# Mutating a minibinder against a Marvinvirus protein

The target is the DUF7736 domain-containing protein from Marvinvirus.

Target sequence: MNPAPREFDIAVVLSVYYDILLCAFEDYRELLNYMTGHDVAIWEIPRARRLCADALEIQYPILTLPLMPEGFKNDHMHSGKFIRKATKDFGAPLLPVAPIDPGKFVPHGPFEGDAYVKAGS

Starting binder: MRLTRRERLIIEDILEMRDWFRRTLSGEQGNALDEGEVRFLREVRREFLRPAGRWLRELRRRLRRR

All structures and effects on binding described here come from computational prediction, not from experiments.

## Trial 1

With the starting binder as the parent, what does N31->K/E47->D do in the loop and helix 2?

Prediction: The calculation strongly disfavors it. Binder N31 had a backbone hydrogen bond with target N74, while E47 only grazed target Y116 and V117. The mutant cannot be placed reliably, and neither mutation can be singled out.

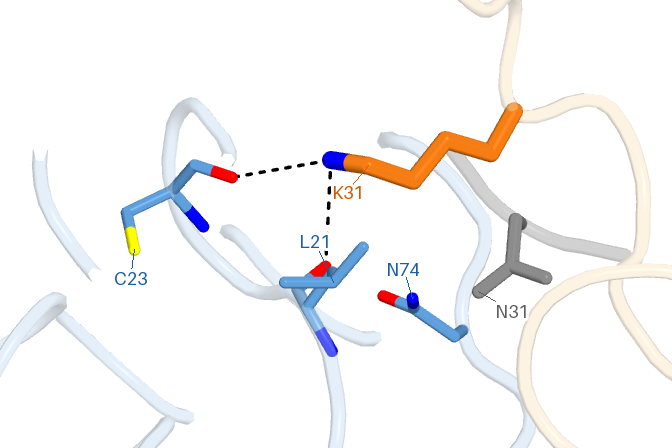
N31->K, with the old side chain gray, the new one orange and target L21, C23 and N74 blue. Throughout, dashed lines are the polar contacts of just the one model drawn; some don't hold up in repeat predictions, and the text doesn't count them.

## Trial 2

How does R6->K/L9->Q/D13->P/P51->A, mostly in helix 1, fare?

Prediction: Predicted affinity falls sharply, and no dependable binding mode emerges. Binder D13 had a salt bridge with target R47 and a hydrogen bond to H108. Proline removes that charge and may distort the helix, though the other mutations could contribute.

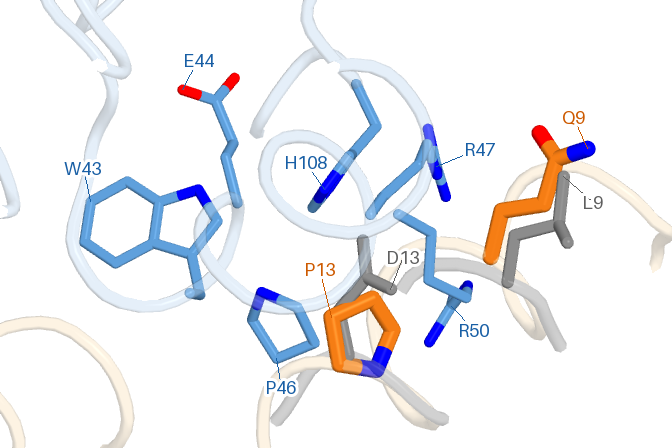
D13->P/L9->Q with target W43, R47, R50 and H108.

## Trial 3

What follows from I10->H/W20->N/G30->Y/W55->V, spanning both helices and the loop?

Prediction: It is expected to reduce affinity greatly. Binder I10 lay against target W43, W20 against L21 and F25, and W55 against P110. Polar or smaller replacements probably weaken this packing, but the new arrangement is uncertain.

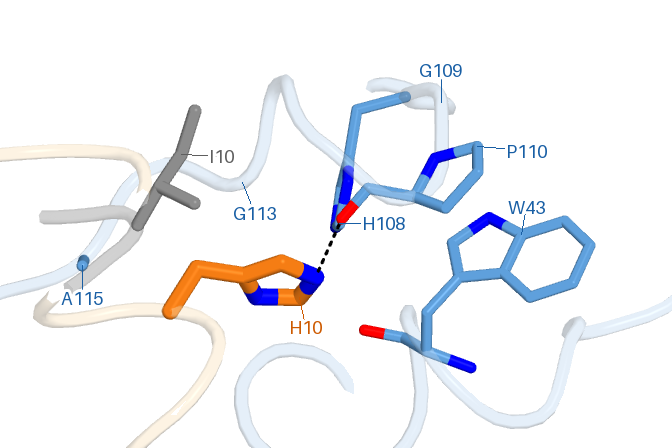
I10->H with target W43, H108 and P110.

## Trial 4

What does adding a hydroxyl in helix 2 with F40->Y do?

Prediction: Predicted affinity rises, and this becomes the parent. Binder F40 touched target F25 and E26; tyrosine keeps the E26 contact, and binder A52 gains one with target F111. A ring with a polar tip plausibly suits a neighboring glutamate better.

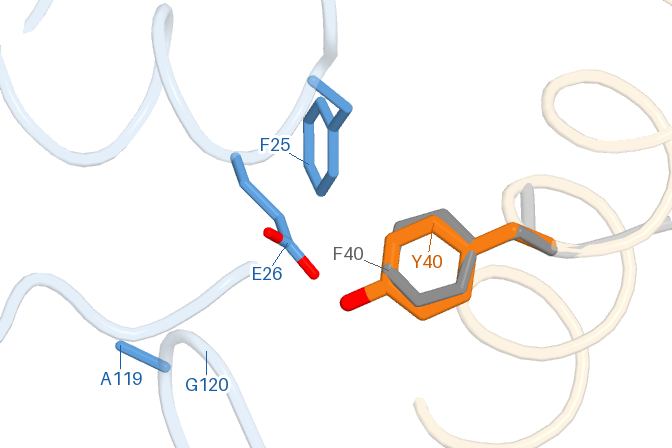
F40->Y with target F25 and E26.

## Trial 5

How does helix 1 respond to I10->L/D13->W?

Prediction: The pair is heavily disfavored by the calculation. Binder position 10 makes only light contact either way. W13 trades the salt bridge with target R47 for packing on H108, P110 and F111. The binder shifts, and its M17 leaves target I42 and I45, suggesting that the added bulk displaces useful contacts.

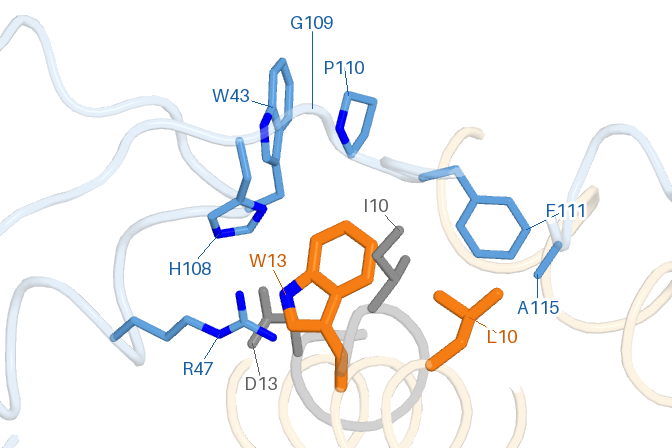
D13->W/I10->L with target W43, R47, H108 and F111.

## Trial 6

What happens with Q29->L/A32->P in the loop?

Prediction: Predicted affinity drops steeply. Binder position 29 loses its packing on target I20, position 32 loses its backbone hydrogen bond with target N74, and the binder shifts. Proline, rigid and lacking an amide hydrogen, may be incompatible with that backbone pairing.

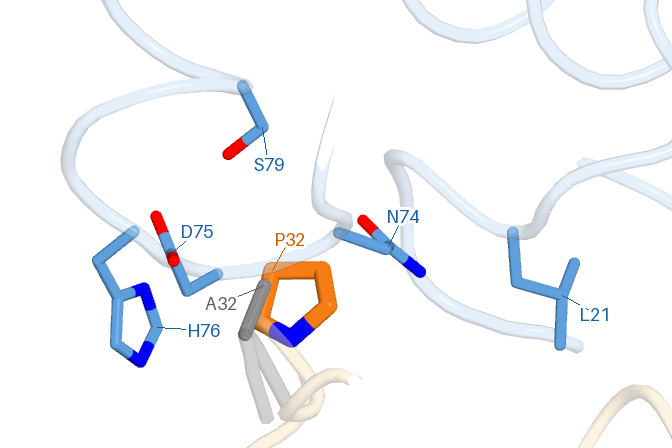
A32->P with target N74, D75 and H76.

## Trial 7

Does R54->W in helix 2 change anything?

Prediction: It is expected to reduce affinity. Neither side chain holds a steady contact with the target here. Elsewhere, binder V44 loses target I42, and binder A52 and W55 lose target F111, so the effect appears indirect.

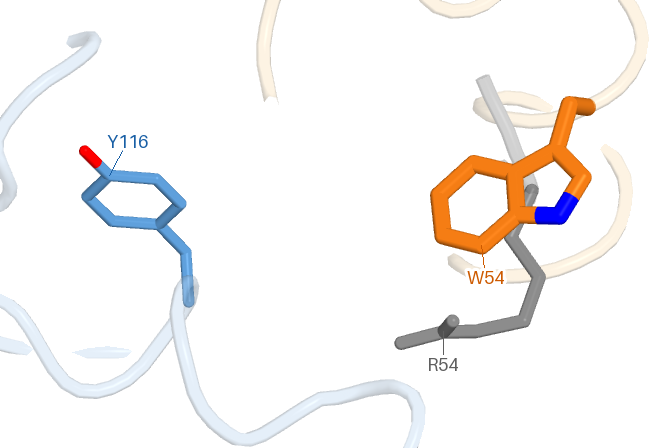
R54->W with target Y116.

## Trial 8

How does I10->M/E16->D/A32->G/V44->I compare with the parent?

Prediction: The calculation favors it, and all four mutations carry forward. Binder M10 settles against target H108, which isoleucine only brushed. Binder D16 keeps the salt bridge with target R50, G32 the backbone bond with N74, and I44 the packing on F25 and I42. Flexible methionine or glycine may ease the fit, but neither is tested alone.

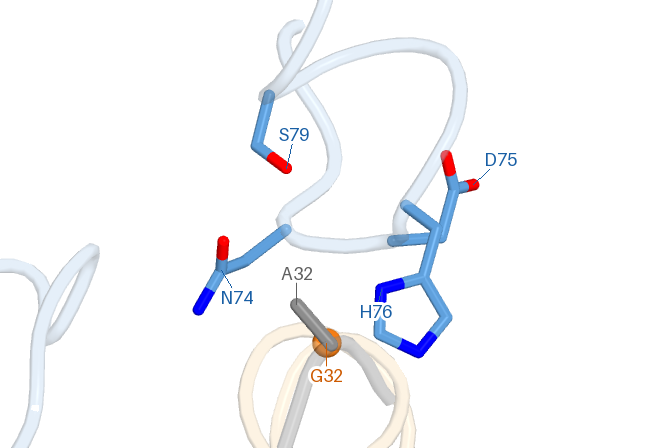
A32->G with target N74, D75 and H76.

## Trial 9

What is the effect of N31->Y in the loop?

Prediction: A large fall in affinity is predicted. Binder N31 only skimmed target N74, D75 and H76, whereas tyrosine reaches L22 and I83. The binder shifts and its E28 loses a backbone bond with target N74, so accommodating the ring may pull the loop out of place.

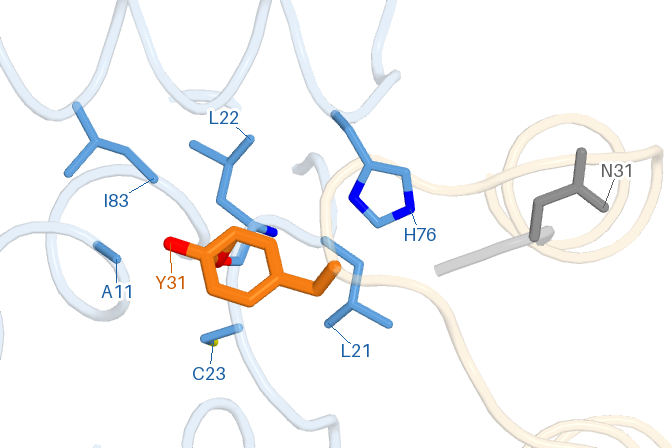
N31->Y, with the old binder overlaid on the new pose, beside target L22, H76 and I83.

## Trial 10

What does D13->Q/M17->E do in helix 1?

Prediction: It is strongly disfavored by the calculation, which finds no reliable placement. Binder D13 paired with target R47, while M17 nestled among target I42, W43, I45 and P46. Removing a matched charge and putting another into a nonpolar patch could both be costly.

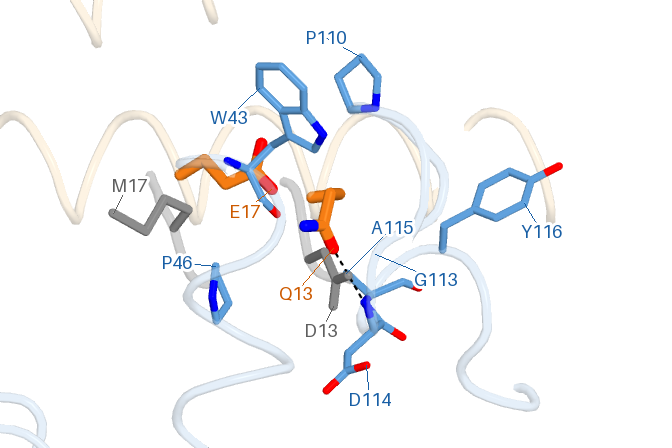
M17->E/D13->Q with target W43, P46 and P110.

## Trial 11

What comes of trimming helix 1 side chains with I14->V/W20->A?

Prediction: Predicted affinity plunges. Binder position 14 has no stable contact before or after, but W20 hydrogen-bonded to target D19 and rested on F25. Alanine scarcely reaches D19 and the binder docks differently, suggesting that the indole is an anchor.

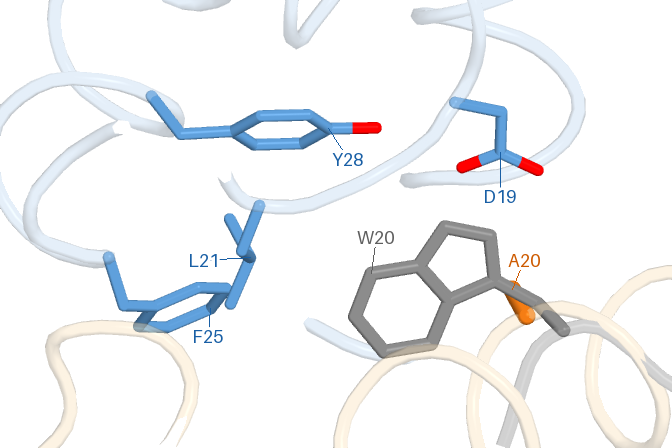
W20->A with target D19, L21 and F25.

## Trial 12

How does M10->L/D16->Y/F21->V/P51->F fare across the two helices?

Prediction: The set is expected to reduce affinity severely. It removes the charge that paired binder D16 with target R50, and the F21 ring that met target I42. Either loss could matter, but the modelled complex is too uncertain to tell.

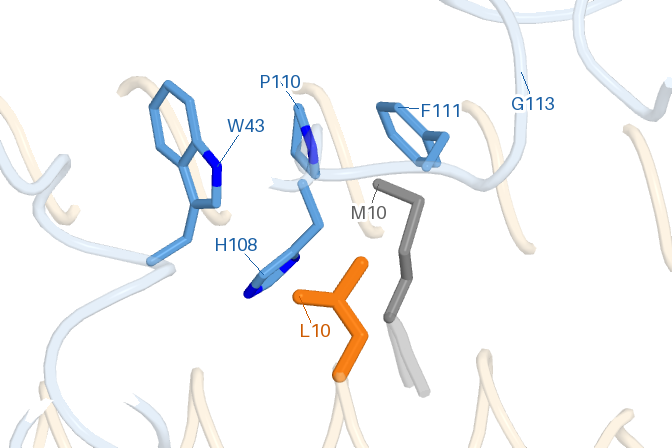
M10->L with target W43, H108 and P110.

## Trial 13

What if bulk moves from helix 1 to helix 2 through M10->G/F48->W/P51->L/A52->F?

Prediction: Computed affinity falls far below the parent's. Binder G10 hardly reaches target H108, which also loses contacts with binder R6, L9 and D13. Binder W48 gives up target W43, L51 picks it up, and F52 finds no steady partner. The loosening around target H108 may outweigh the gains.

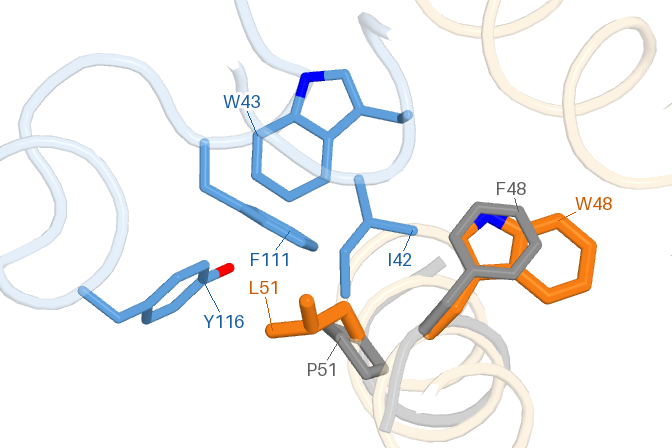
P51->L/F48->W with target I42, W43 and F111.

## Trial 14

How does the loop take G32->Q/L33->W?

Prediction: The calculation disfavors the pair. Binder W33 stays on target L21, and Q32 gains a hydrogen bond to target S79. However, binder positions 28, 29 and 32 lose their backbone bonds to target N74, which seem to matter more than the new side-chain contacts.

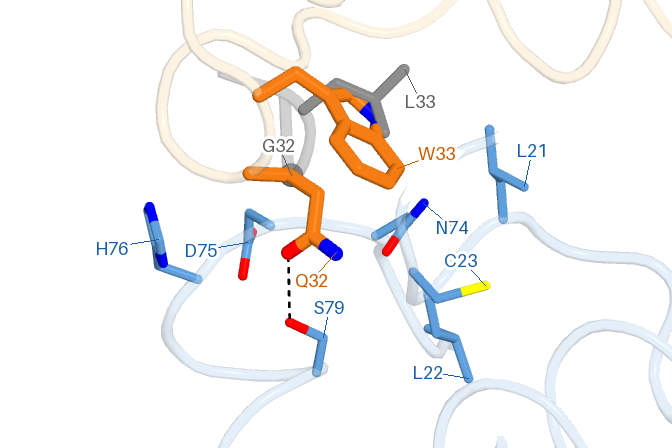
G32->Q/L33->W with target L21, N74 and S79.

## Trial 15

What results from T24->W in helix 1?

Prediction: Much lower affinity is expected. Binder T24 touched target L21, and tryptophan adds F25 and Y28. Yet the binder shifts, and its R6, L9 and M10 lose target H108. A large ring at one end of the helix may pry the other end away.

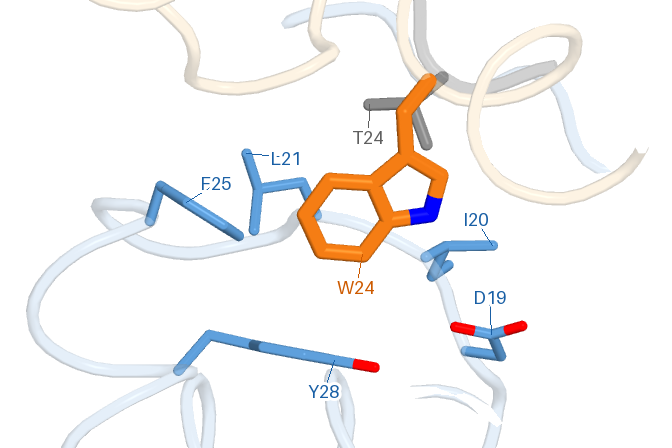
T24->W with target L21, F25 and Y28.

## Trial 16

What does replacing an acid in each helix, D13->H/E37->W, do?

Prediction: Predicted affinity falls sharply. Binder W37 packs on target L21, A24, F25 and Y28, where glutamate made little contact, but H13 loses target R47 and H108 and meets Y116 as the binder moves. Extra packing apparently cannot offset the disturbance to helix 1.

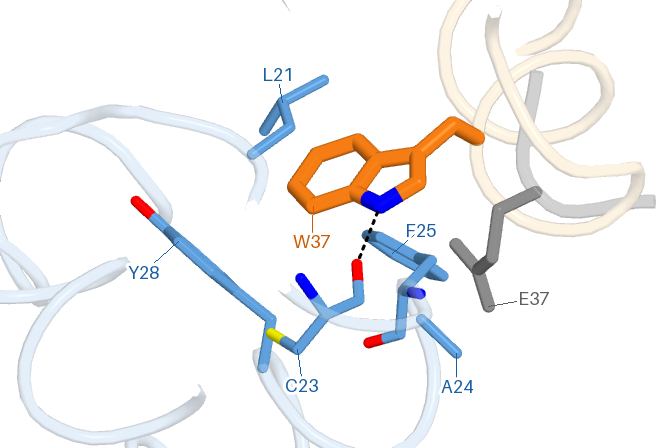
E37->W, with the old binder overlaid on the new pose, beside target L21, A24, F25 and Y28.

## Trial 17

How does R6->Y/M10->Y/W20->Y/Q29->Y fare in helix 1 and the loop?

Prediction: The calculation disfavors it by a wide margin. Binder R6 and M10 engaged target H108, W20 bonded to D19, and Q29 to N74. Tyrosines may fit these sites poorly, but without a trustworthy structure the cause remains open.

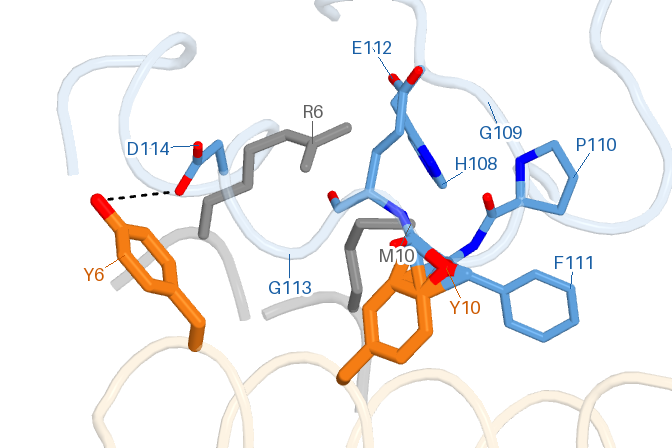
M10->Y/R6->Y with target H108, P110 and F111.

## Trial 18

Does shortening a helix 2 side chain with E37->D matter?

Prediction: It is expected to reduce affinity. Binder E37 lightly touched target A24 and F25, while aspartate makes no lasting contact. Since the charge is unchanged, lost reach is a likely explanation.

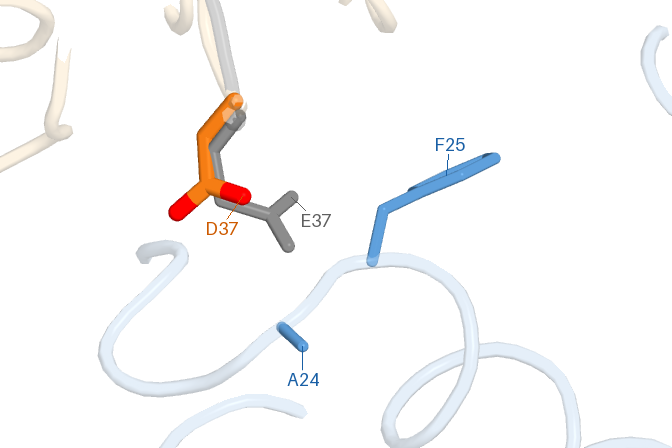
E37->D with target A24 and F25.

## Trial 19

What happens with L9->Q/P51->D, one mutation in each helix?

Prediction: The pair is expected to enhance affinity and is kept. Binder Q9 retains target H108 and adds R47, while D51 meets target W43, where proline had no steady contact. Binder E58 and R62 gain target F111, although R6 loses its bond to the H108 backbone. Glutamine may suit its polar neighbors, and removing proline may relax helix 2; their contributions are not separated.

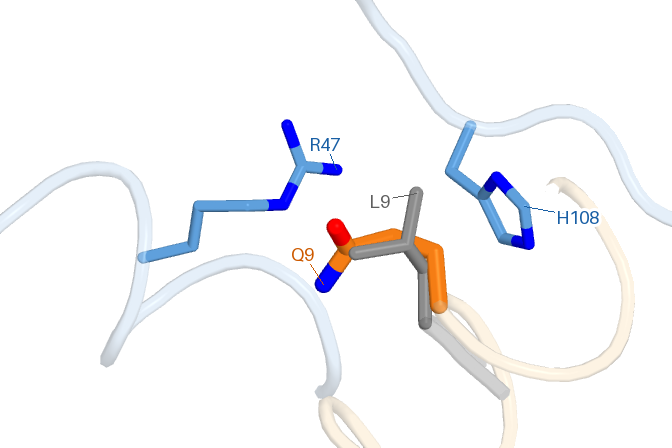
L9->Q with target R47 and H108.

## What this target wants from a binder

The best design comes from trial 19 and carries L9->Q/I10->M/E16->D/A32->G/F40->Y/V44->I/P51->D. Its predicted affinity is far above the starting binder's, and its interface is modelled with confidence.

Final binder: MRLTRRERQMIEDILDMRDWFRRTLSGEQGNGLDEGEVRYLREIRREFLRDAGRWLRELRRRLRRR

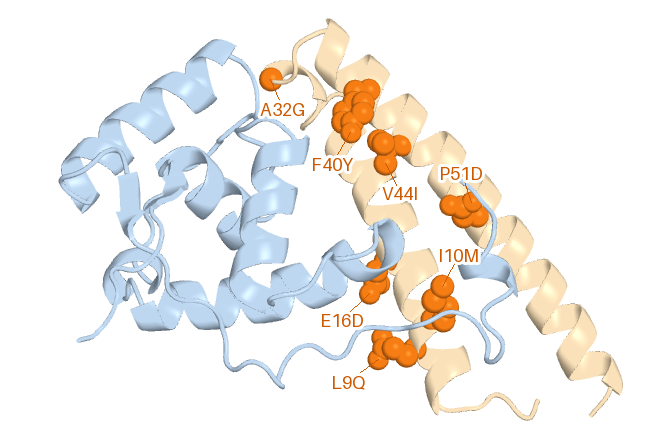
The final complex, with the target pale blue, the binder pale orange and side chains that differ from the start as orange spheres.

The predictions favor nonpolar side chains around target I42 and W43, supplied by binder M10, I14, M17, F21, I44, F48, A52 and W55. Binder W20 and L41 cover target F25, while T24 and L33 meet target L21. The far end of helix 2 rests on target F111. Many of these roles are inferred from modelled contacts or combined mutations.

Around this core, the favored designs match charges: binder D13 with target R47, D16 with R50, and R23 with D19. Single mutations support tyrosine over phenylalanine at binder position 40, beside target E26, and glutamate over aspartate at 37. They also keep a small residue at 32, with the loop backbone bonded to target N74.

The calculation disfavors tryptophan at binder positions 24 and 54, tyrosine at 31, and every tested combination that replaces D13, M17 or W20 or introduces proline. Above all, it disfavors bulky additions that gain local packing while shifting the binder off its existing contacts.